Student: The target is a DUF4160 domain-containing protein from Bacteroidota: MPTLFIIFGLRFYFYADEHLPIHIHIENGDGRAKINIDPIKTVYNKGIKPQDIKKAIRIIETYQDEIIEKWNEFHGE

The starting binder is a nanobody: QLQLVESGGGLVQAGGSMRLSCAASRNVREMFMGWHRQAPGKQRELVAKILLNLTRYADSVKGRFTISRDNTKNTVYLQMNSLKVEDTAVYYCAAFDLEDMEDYWGQGTQVTVSS

Where do they meet?

Tutor: All structures and binding effects here come from computation, not measurement. Numbering is sequential along each chain, not by an antibody scheme. The target offers a hydrophobic patch where Phe5 and Ile7, on a strand, and Phe8, in a loop, join the helical residues Ile59 and Tyr63. Its Lys55, Arg58, Asp65 and Glu66 add charge nearby. The binder's CDR2 loop spans strand and helix, CDR1 also touches both, and CDR3 lies toward the basic residues. Each trial modifies the best design so far, the parent.

Student: If the binder variant Arg29Ser + Asn53Gln were made, would it be expected to lose grip on the target?

Tutor: Yes, its predicted grip loosens. In the parent, Arg29 and Asn53 hydrogen-bond to the target backbone at Ile6 and Leu4, respectively. Shortening one side chain and lengthening the other may spoil those bonds, but the variant cannot be placed reliably enough to tell.

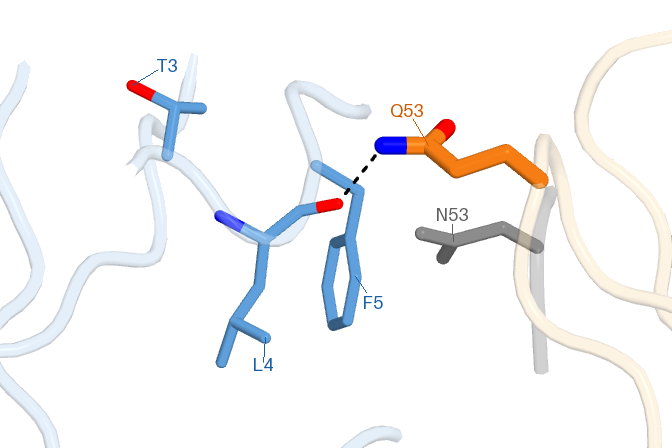
Asn53Gln is shown with the old side chain gray, the new one orange, and target Thr3, Leu4 and Phe5 blue. Throughout, dashed lines are the polar contacts of just the one model drawn; the text goes by what most predictions agree on, which may be fewer bonds.

Student: After Leu51Val + Leu54Trp, does the modelled binder bind more or less avidly?

Tutor: Far less avidly, the prediction says. Binder Leu51 normally rests against target Ile7, Ile59 and Tyr63, and binder Leu54 against target Phe5, Tyr63 and Lys70. The new contacts are uncertain; valine may fall short, or tryptophan may crowd its neighbors.

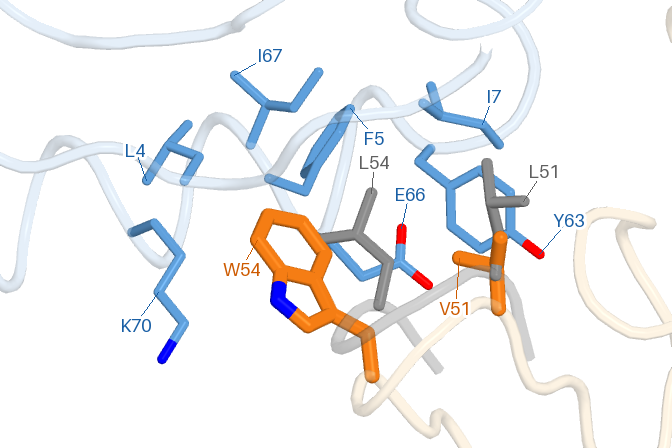
Leu51Val + Leu54Trp appears with target Phe5, Ile7, Tyr63 and Lys70.

Student: What does Leu51Pro + Phe96Ile do to the strength of the complex?

Tutor: It greatly weakens the computed complex, leaving no dependable arrangement. Binder Leu51 also hydrogen-bonds through its backbone to target Tyr63, and proline, rigid and without an amide hydrogen, could disrupt both bond and packing. Binder Phe96 only grazes target Arg58, though its replacement may contribute.

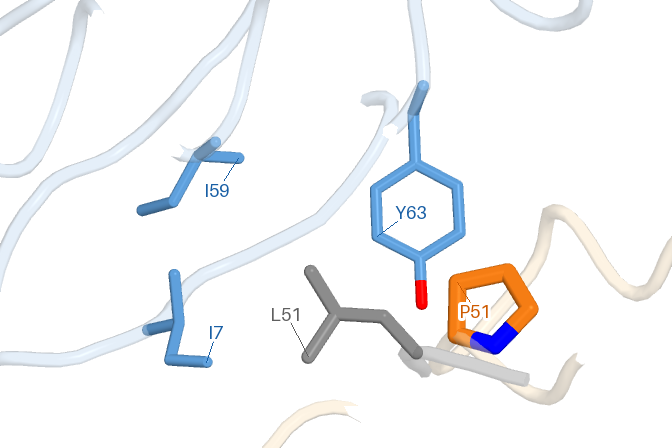
Leu51Pro is drawn beside target Ile7, Ile59 and Tyr63.

Student: Is the Thr55Leu + Glu99Asn variant worse at binding than the parent?

Tutor: No, it is predicted to be about equivalent, so the parent stays. Binder position 55 just brushes target Tyr63 and Glu66 either way. Binder Asn99 still touches target Phe8 and replaces the salt bridge to target Lys55 with a hydrogen bond, suggesting that a neutral polar partner suffices.

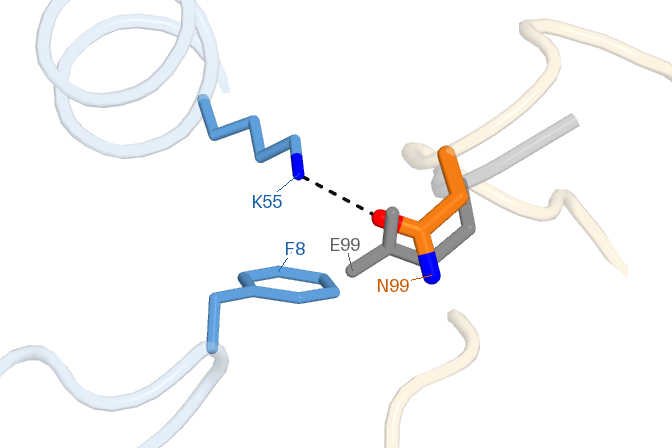
Glu99Asn is shown with target Phe8 and Lys55.

Student: Imagine a binder that differs from the parent only by Phe32Arg. How would its affinity compare?

Tutor: Its predicted affinity is lower. Binder Phe32 lies against target Ile59, Thr62 and Tyr63. Where arginine settles is unclear, but a positive charge probably suits this largely nonpolar surface poorly, especially near target Arg58.

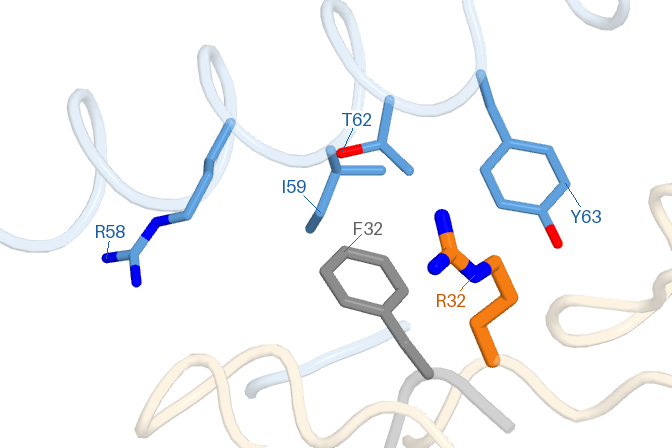
Phe32Arg appears beside target Arg58, Ile59, Thr62 and Tyr63.

Student: Could Glu30Phe + Leu54His give the binder a tighter hold?

Tutor: No, the modelled hold is much looser, and the new contacts are unresolved. Binder Glu30 touches target Ile7 and Phe8 and hydrogen-bonds to the latter's backbone, which a phenylalanine side chain cannot do. Histidine at binder position 54 also brings polarity where leucine meets aromatic rings. Either could be costly.

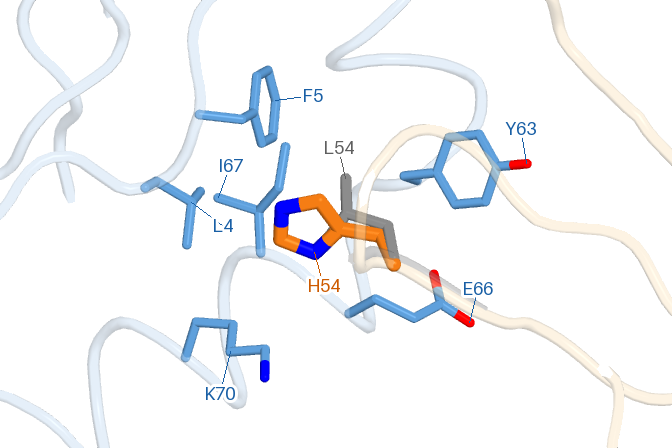
Leu54His is overlaid on the parent's pose near target Phe5, Tyr63 and Lys70.

Student: Would Leu51Ile alone make the binder lose grip?

Tutor: Yes, its grip is expected to loosen. No trustworthy placement emerges, but the two side chains are isomers, so shape is the likely issue. Branching next to the backbone may fit less well among target Ile7, Ile59 and Tyr63.

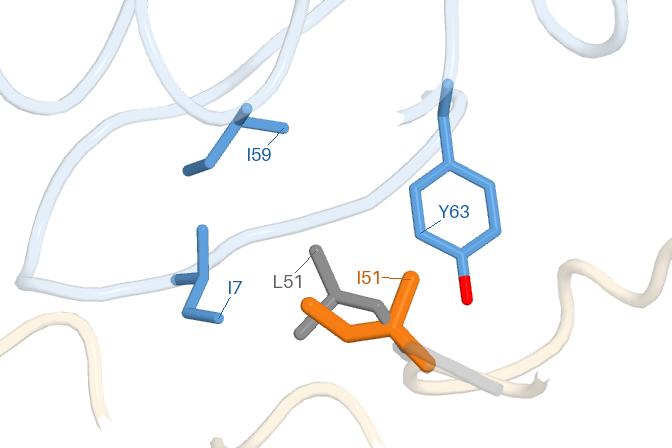
Leu51Ile is drawn with target Ile7, Ile59 and Tyr63.

Student: After Thr55Leu + Arg56Lys, does it bind more or less avidly?

Tutor: More avidly, by prediction, and this becomes the parent. Binder Arg56 forms salt bridges with target Asp65 and Glu66; lysine keeps the latter and also leans on target Tyr63. Binder Leu55 remains peripheral. Farther off, binder Leu98 gains contact with target Lys55, and binder Met101 with target Lys54. The binder may seat better overall, though neither change is tested alone.

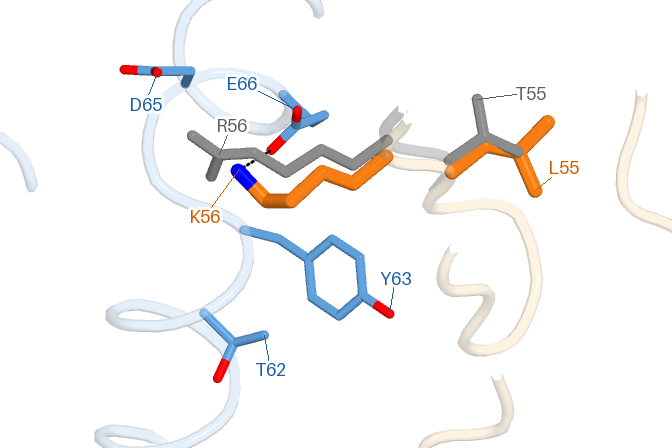
Thr55Leu + Arg56Lys is shown near target Thr62, Tyr63, Asp65 and Glu66.

Student: What does Ile50Thr + Phe96Met do to the strength of this complex?

Tutor: It weakens it sharply in the prediction. In this parent, the Ile50 backbone hydrogen-bonds to target Tyr63, and binder Phe96 rests on target Arg58. The variant's contacts cannot be read with confidence. Threonine might unsettle CDR2, or methionine might be a poor substitute for the flat ring.

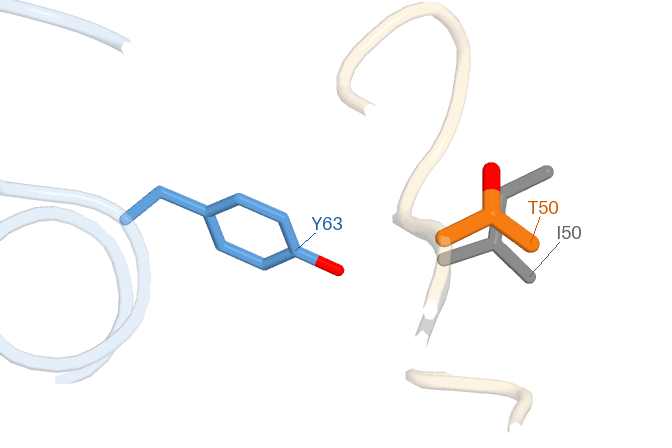
Ile50Thr appears next to target Tyr63.

Student: Is the Glu30Phe + Leu51Ile variant worse at binding than the parent?

Tutor: Yes, it is computed to be far worse, with no reliable binding geometry. Both binder positions normally touch target Ile7. Leu51Ile already hurts the earlier parent, and losing glutamate's hydrogen bond to target Phe8 plausibly adds to the damage.

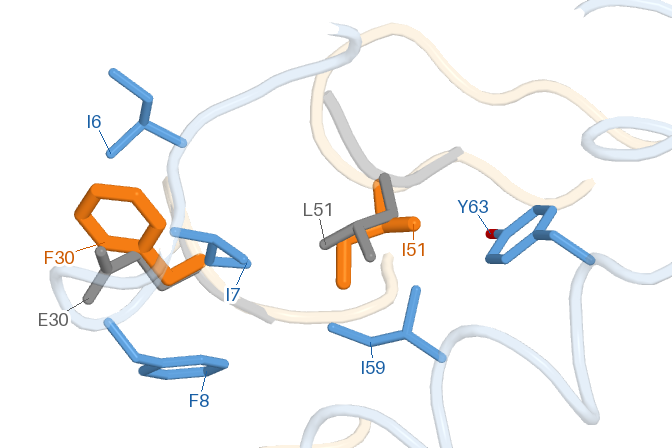
Glu30Phe + Leu51Ile is overlaid on the parent's pose with target Ile7, Phe8, Ile59 and Tyr63.

Student: Imagine the parent with only Phe32Ile + Glu99Asn. How would its affinity compare?

Tutor: Its predicted affinity is higher, and both changes carry forward. Binder Ile32 keeps the ring's contacts with target Thr62 and Tyr63 but gives up those with Arg58 and Ile59. Binder Asn99 again trades the salt bridge for a hydrogen bond to target Lys55, which now meets binder Met101 instead of Leu98. A smaller residue at 32 may let the loops settle, but the contacts do not clearly explain the gain.

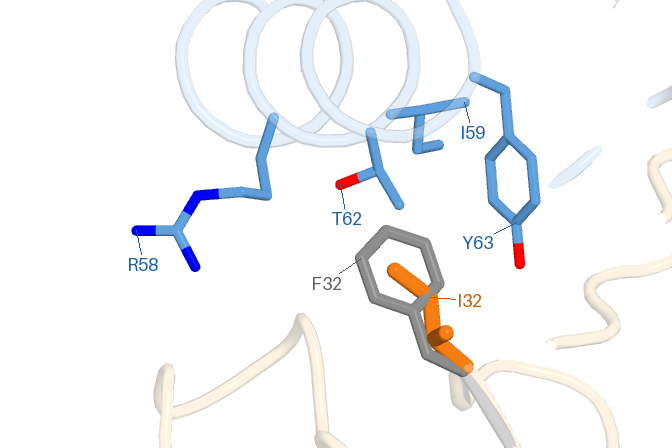
Phe32Ile is drawn beside target Arg58, Ile59, Thr62 and Tyr63.

Student: Could Leu52Arg give a tighter hold?

Tutor: Yes, the modelled hold is tighter, making this the new parent. Like leucine, binder Arg52 lies against target Phe5 and Ile7, and it adds a hydrogen bond to the backbone of target Ile6. Its hydrocarbon stem apparently preserves the packing while its polar tip reaches the strand.

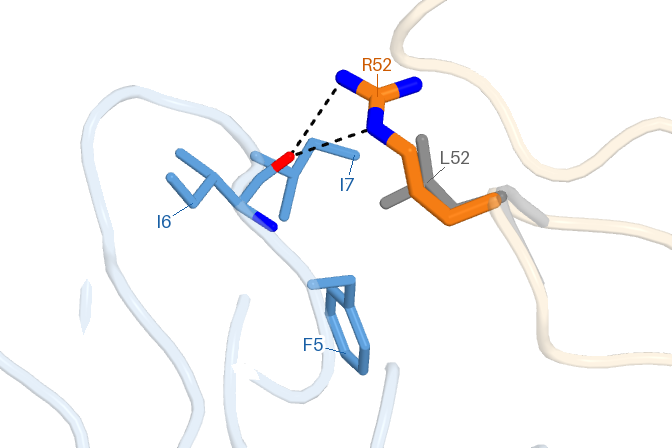
Leu52Arg is shown with target Phe5, Ile6 and Ile7.

Student: If the Ile32Pro variant were made, would it lose grip?

Tutor: Yes, its computed grip loosens greatly. Binder Pro32 leaves target Thr62 and hardly reaches Tyr63. The backbones of binder Ile50 and Leu51 lose their hydrogen bonds to that tyrosine, and binder Leu54 parts from target Lys70. Position 32 thus seems to help keep CDR2 seated.

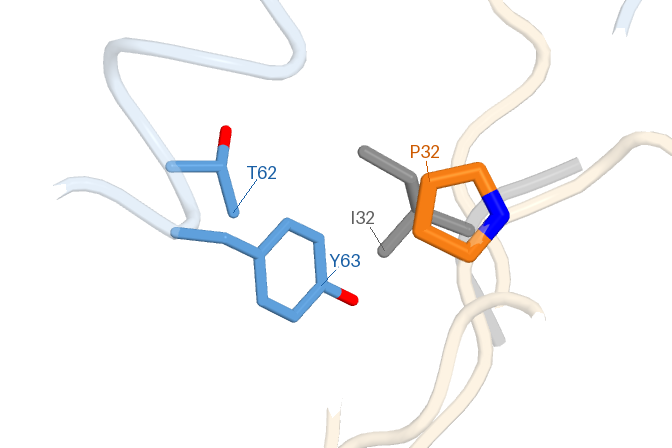
Ile32Pro appears beside target Thr62 and Tyr63.

Student: After Leu51Val + Asn53Asp, is binding more or less avid?

Tutor: Much less avid, according to the prediction. Binder Val51 keeps target Ile7 and Tyr63 but touches Phe8 instead of Ile59, and binder Asp53 loses the bond to target Leu4. Binder Ile32 and Lys49 both come off target Tyr63, with that lysine now near the like charge of target Arg58. The interface appears to shift, and either change could be responsible.

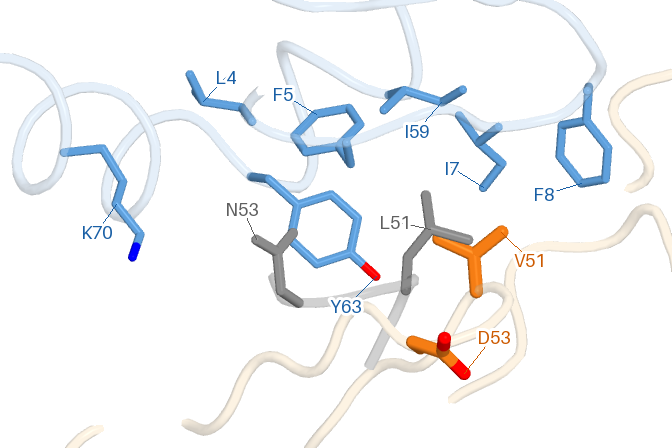
Leu51Val + Asn53Asp is drawn with target Leu4, Ile7, Phe8, Ile59 and Tyr63.

Student: What does Leu54Ile do to the strength of the complex?

Tutor: It severely weakens the modelled complex. Binder Ile54 still touches target Phe5 and Tyr63 but no longer Lys70. Binder Glu30 slips off target Ile7, and binder Ile32 and Lys49 off target Tyr63. Gains, including a backbone bond to that tyrosine and a salt bridge from binder Lys56 to target Asp65, do not compensate. Moving one branch seems enough to disturb the surrounding fit.

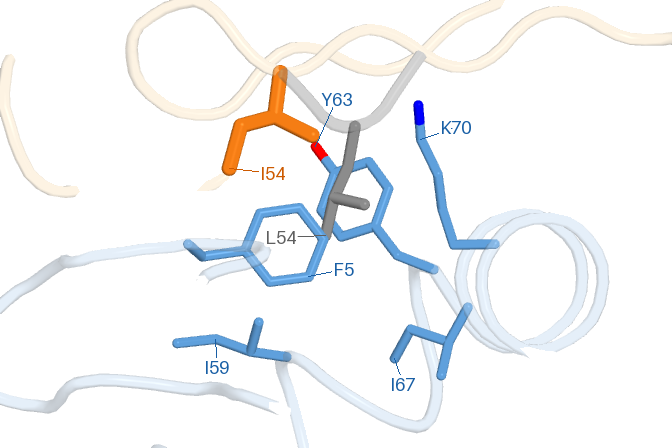
Leu54Ile is shown among target Phe5, Ile59, Tyr63, Ile67 and Lys70.

Student: Is the Leu98Met + Met101Glu variant worse at binding than the parent?

Tutor: Yes, its predicted binding is worse. Binder Met98 retains leucine's contacts with target Phe8, Arg58 and Ile59. Binder Met101 lies along target Lys54, Lys55 and Arg58, whereas glutamate offers only a salt bridge to Lys54. The backbone bonds from binder Ile50 and Leu51 to target Tyr63 also vanish. The new charge pair may not repay these losses.

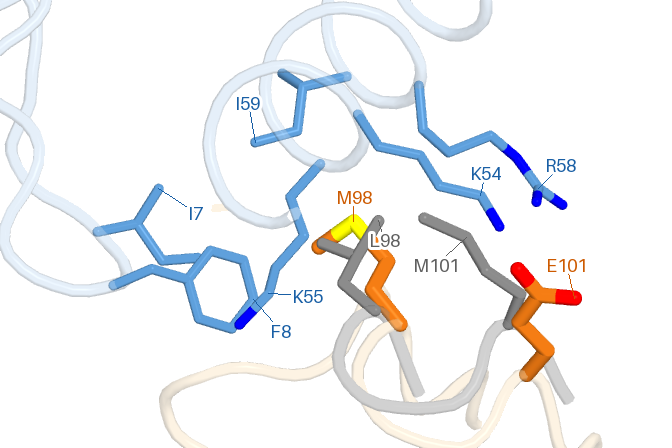
Leu98Met + Met101Glu appears with target Phe8, Lys54, Lys55, Arg58 and Ile59.

Student: Imagine a version differing from the parent only by Lys49Phe + Met101Asp. How would its affinity compare?

Tutor: Its expected affinity is far lower, although binder Asp101 forms salt bridges with target Lys54 and Arg58. Binder Phe49 touches target Thr62 rather than Tyr63, and that tyrosine also loses binder Ile32 and its bond to binder Ile50. Binder Arg52 leaves target Phe5. Disruption around these aromatic residues probably outweighs the matching charges, whichever change causes it.

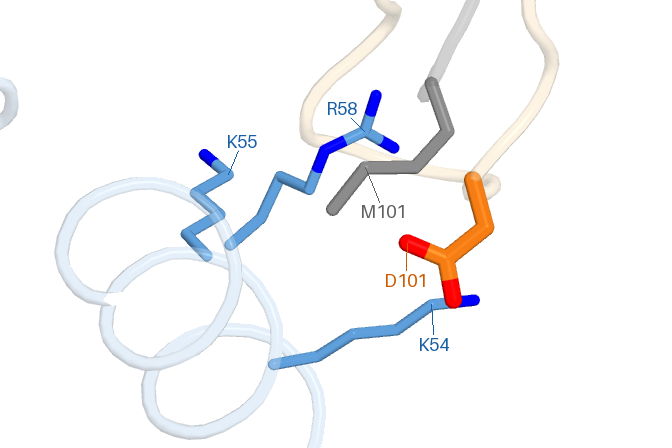
Met101Asp is drawn beside target Lys54, Lys55 and Arg58.

Student: Could Leu55His + Leu98Ile tighten the hold?

Tutor: No, the computed hold is much looser. Local contacts explain little: binder His55 stays marginal, and binder Ile98 still meets target Phe8, Arg58 and Ile59. Elsewhere, binder Ile32, Ile50 and Met101 lose their links to target Thr62, Tyr63 and Lys54, respectively, suggesting altered seating.

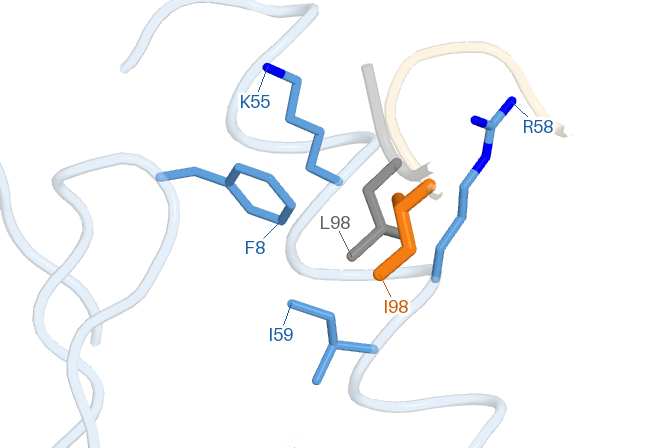
Leu98Ile is shown with target Phe8, Lys55, Arg58 and Ile59.

Student: Which design is best overall?

Tutor: The one carrying Phe32Ile + Leu52Arg + Thr55Leu + Arg56Lys + Glu99Asn. It is predicted to bind far better than the start, with a confidently modelled interface. Its sequence is: QLQLVESGGGLVQAGGSMRLSCAASRNVREMIMGWHRQAPGKQRELVAKILRNLLKYADSVKGRFTISRDNTKNTVYLQMNSLKVEDTAVYYCAAFDLNDMEDYWGQGTQVTVSS

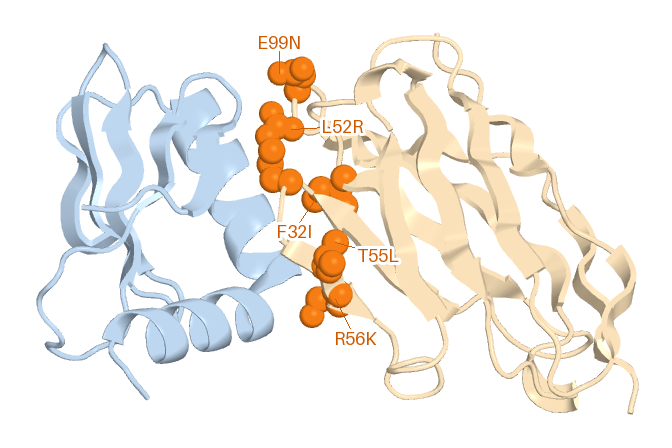
The whole complex shows the target pale blue, the binder pale orange, and side chains differing from the start as orange spheres.

Student: So what does this target want from a binder?

Tutor: The predictions favor a closely fitted CDR2 over target Phe5, Ile7 and Tyr63, with backbone hydrogen bonds from binder positions 50 and 51 to that tyrosine. In the binder, they prefer leucine at 51 and 54, where even isoleucine hurts, and arginine at 52, which combines packing with a bond to the strand. Binder Glu30, Lys49, Ile50 and Asn53 look worth keeping, though that evidence comes from paired changes.

Also from pairs, the predictions favor a compact hydrophobic isoleucine at binder position 32 and lysine at 56, facing target Glu66, and they accept neutral asparagine at 99. Binder Phe96, Leu98 and Met101 supply nonpolar packing along the target's basic stretch. The predictions disfavor proline or arginine at binder position 32, and both variants with an acid at 101 fare worse. Above all, they argue against gaining salt bridges at the expense of the fit around target Tyr63.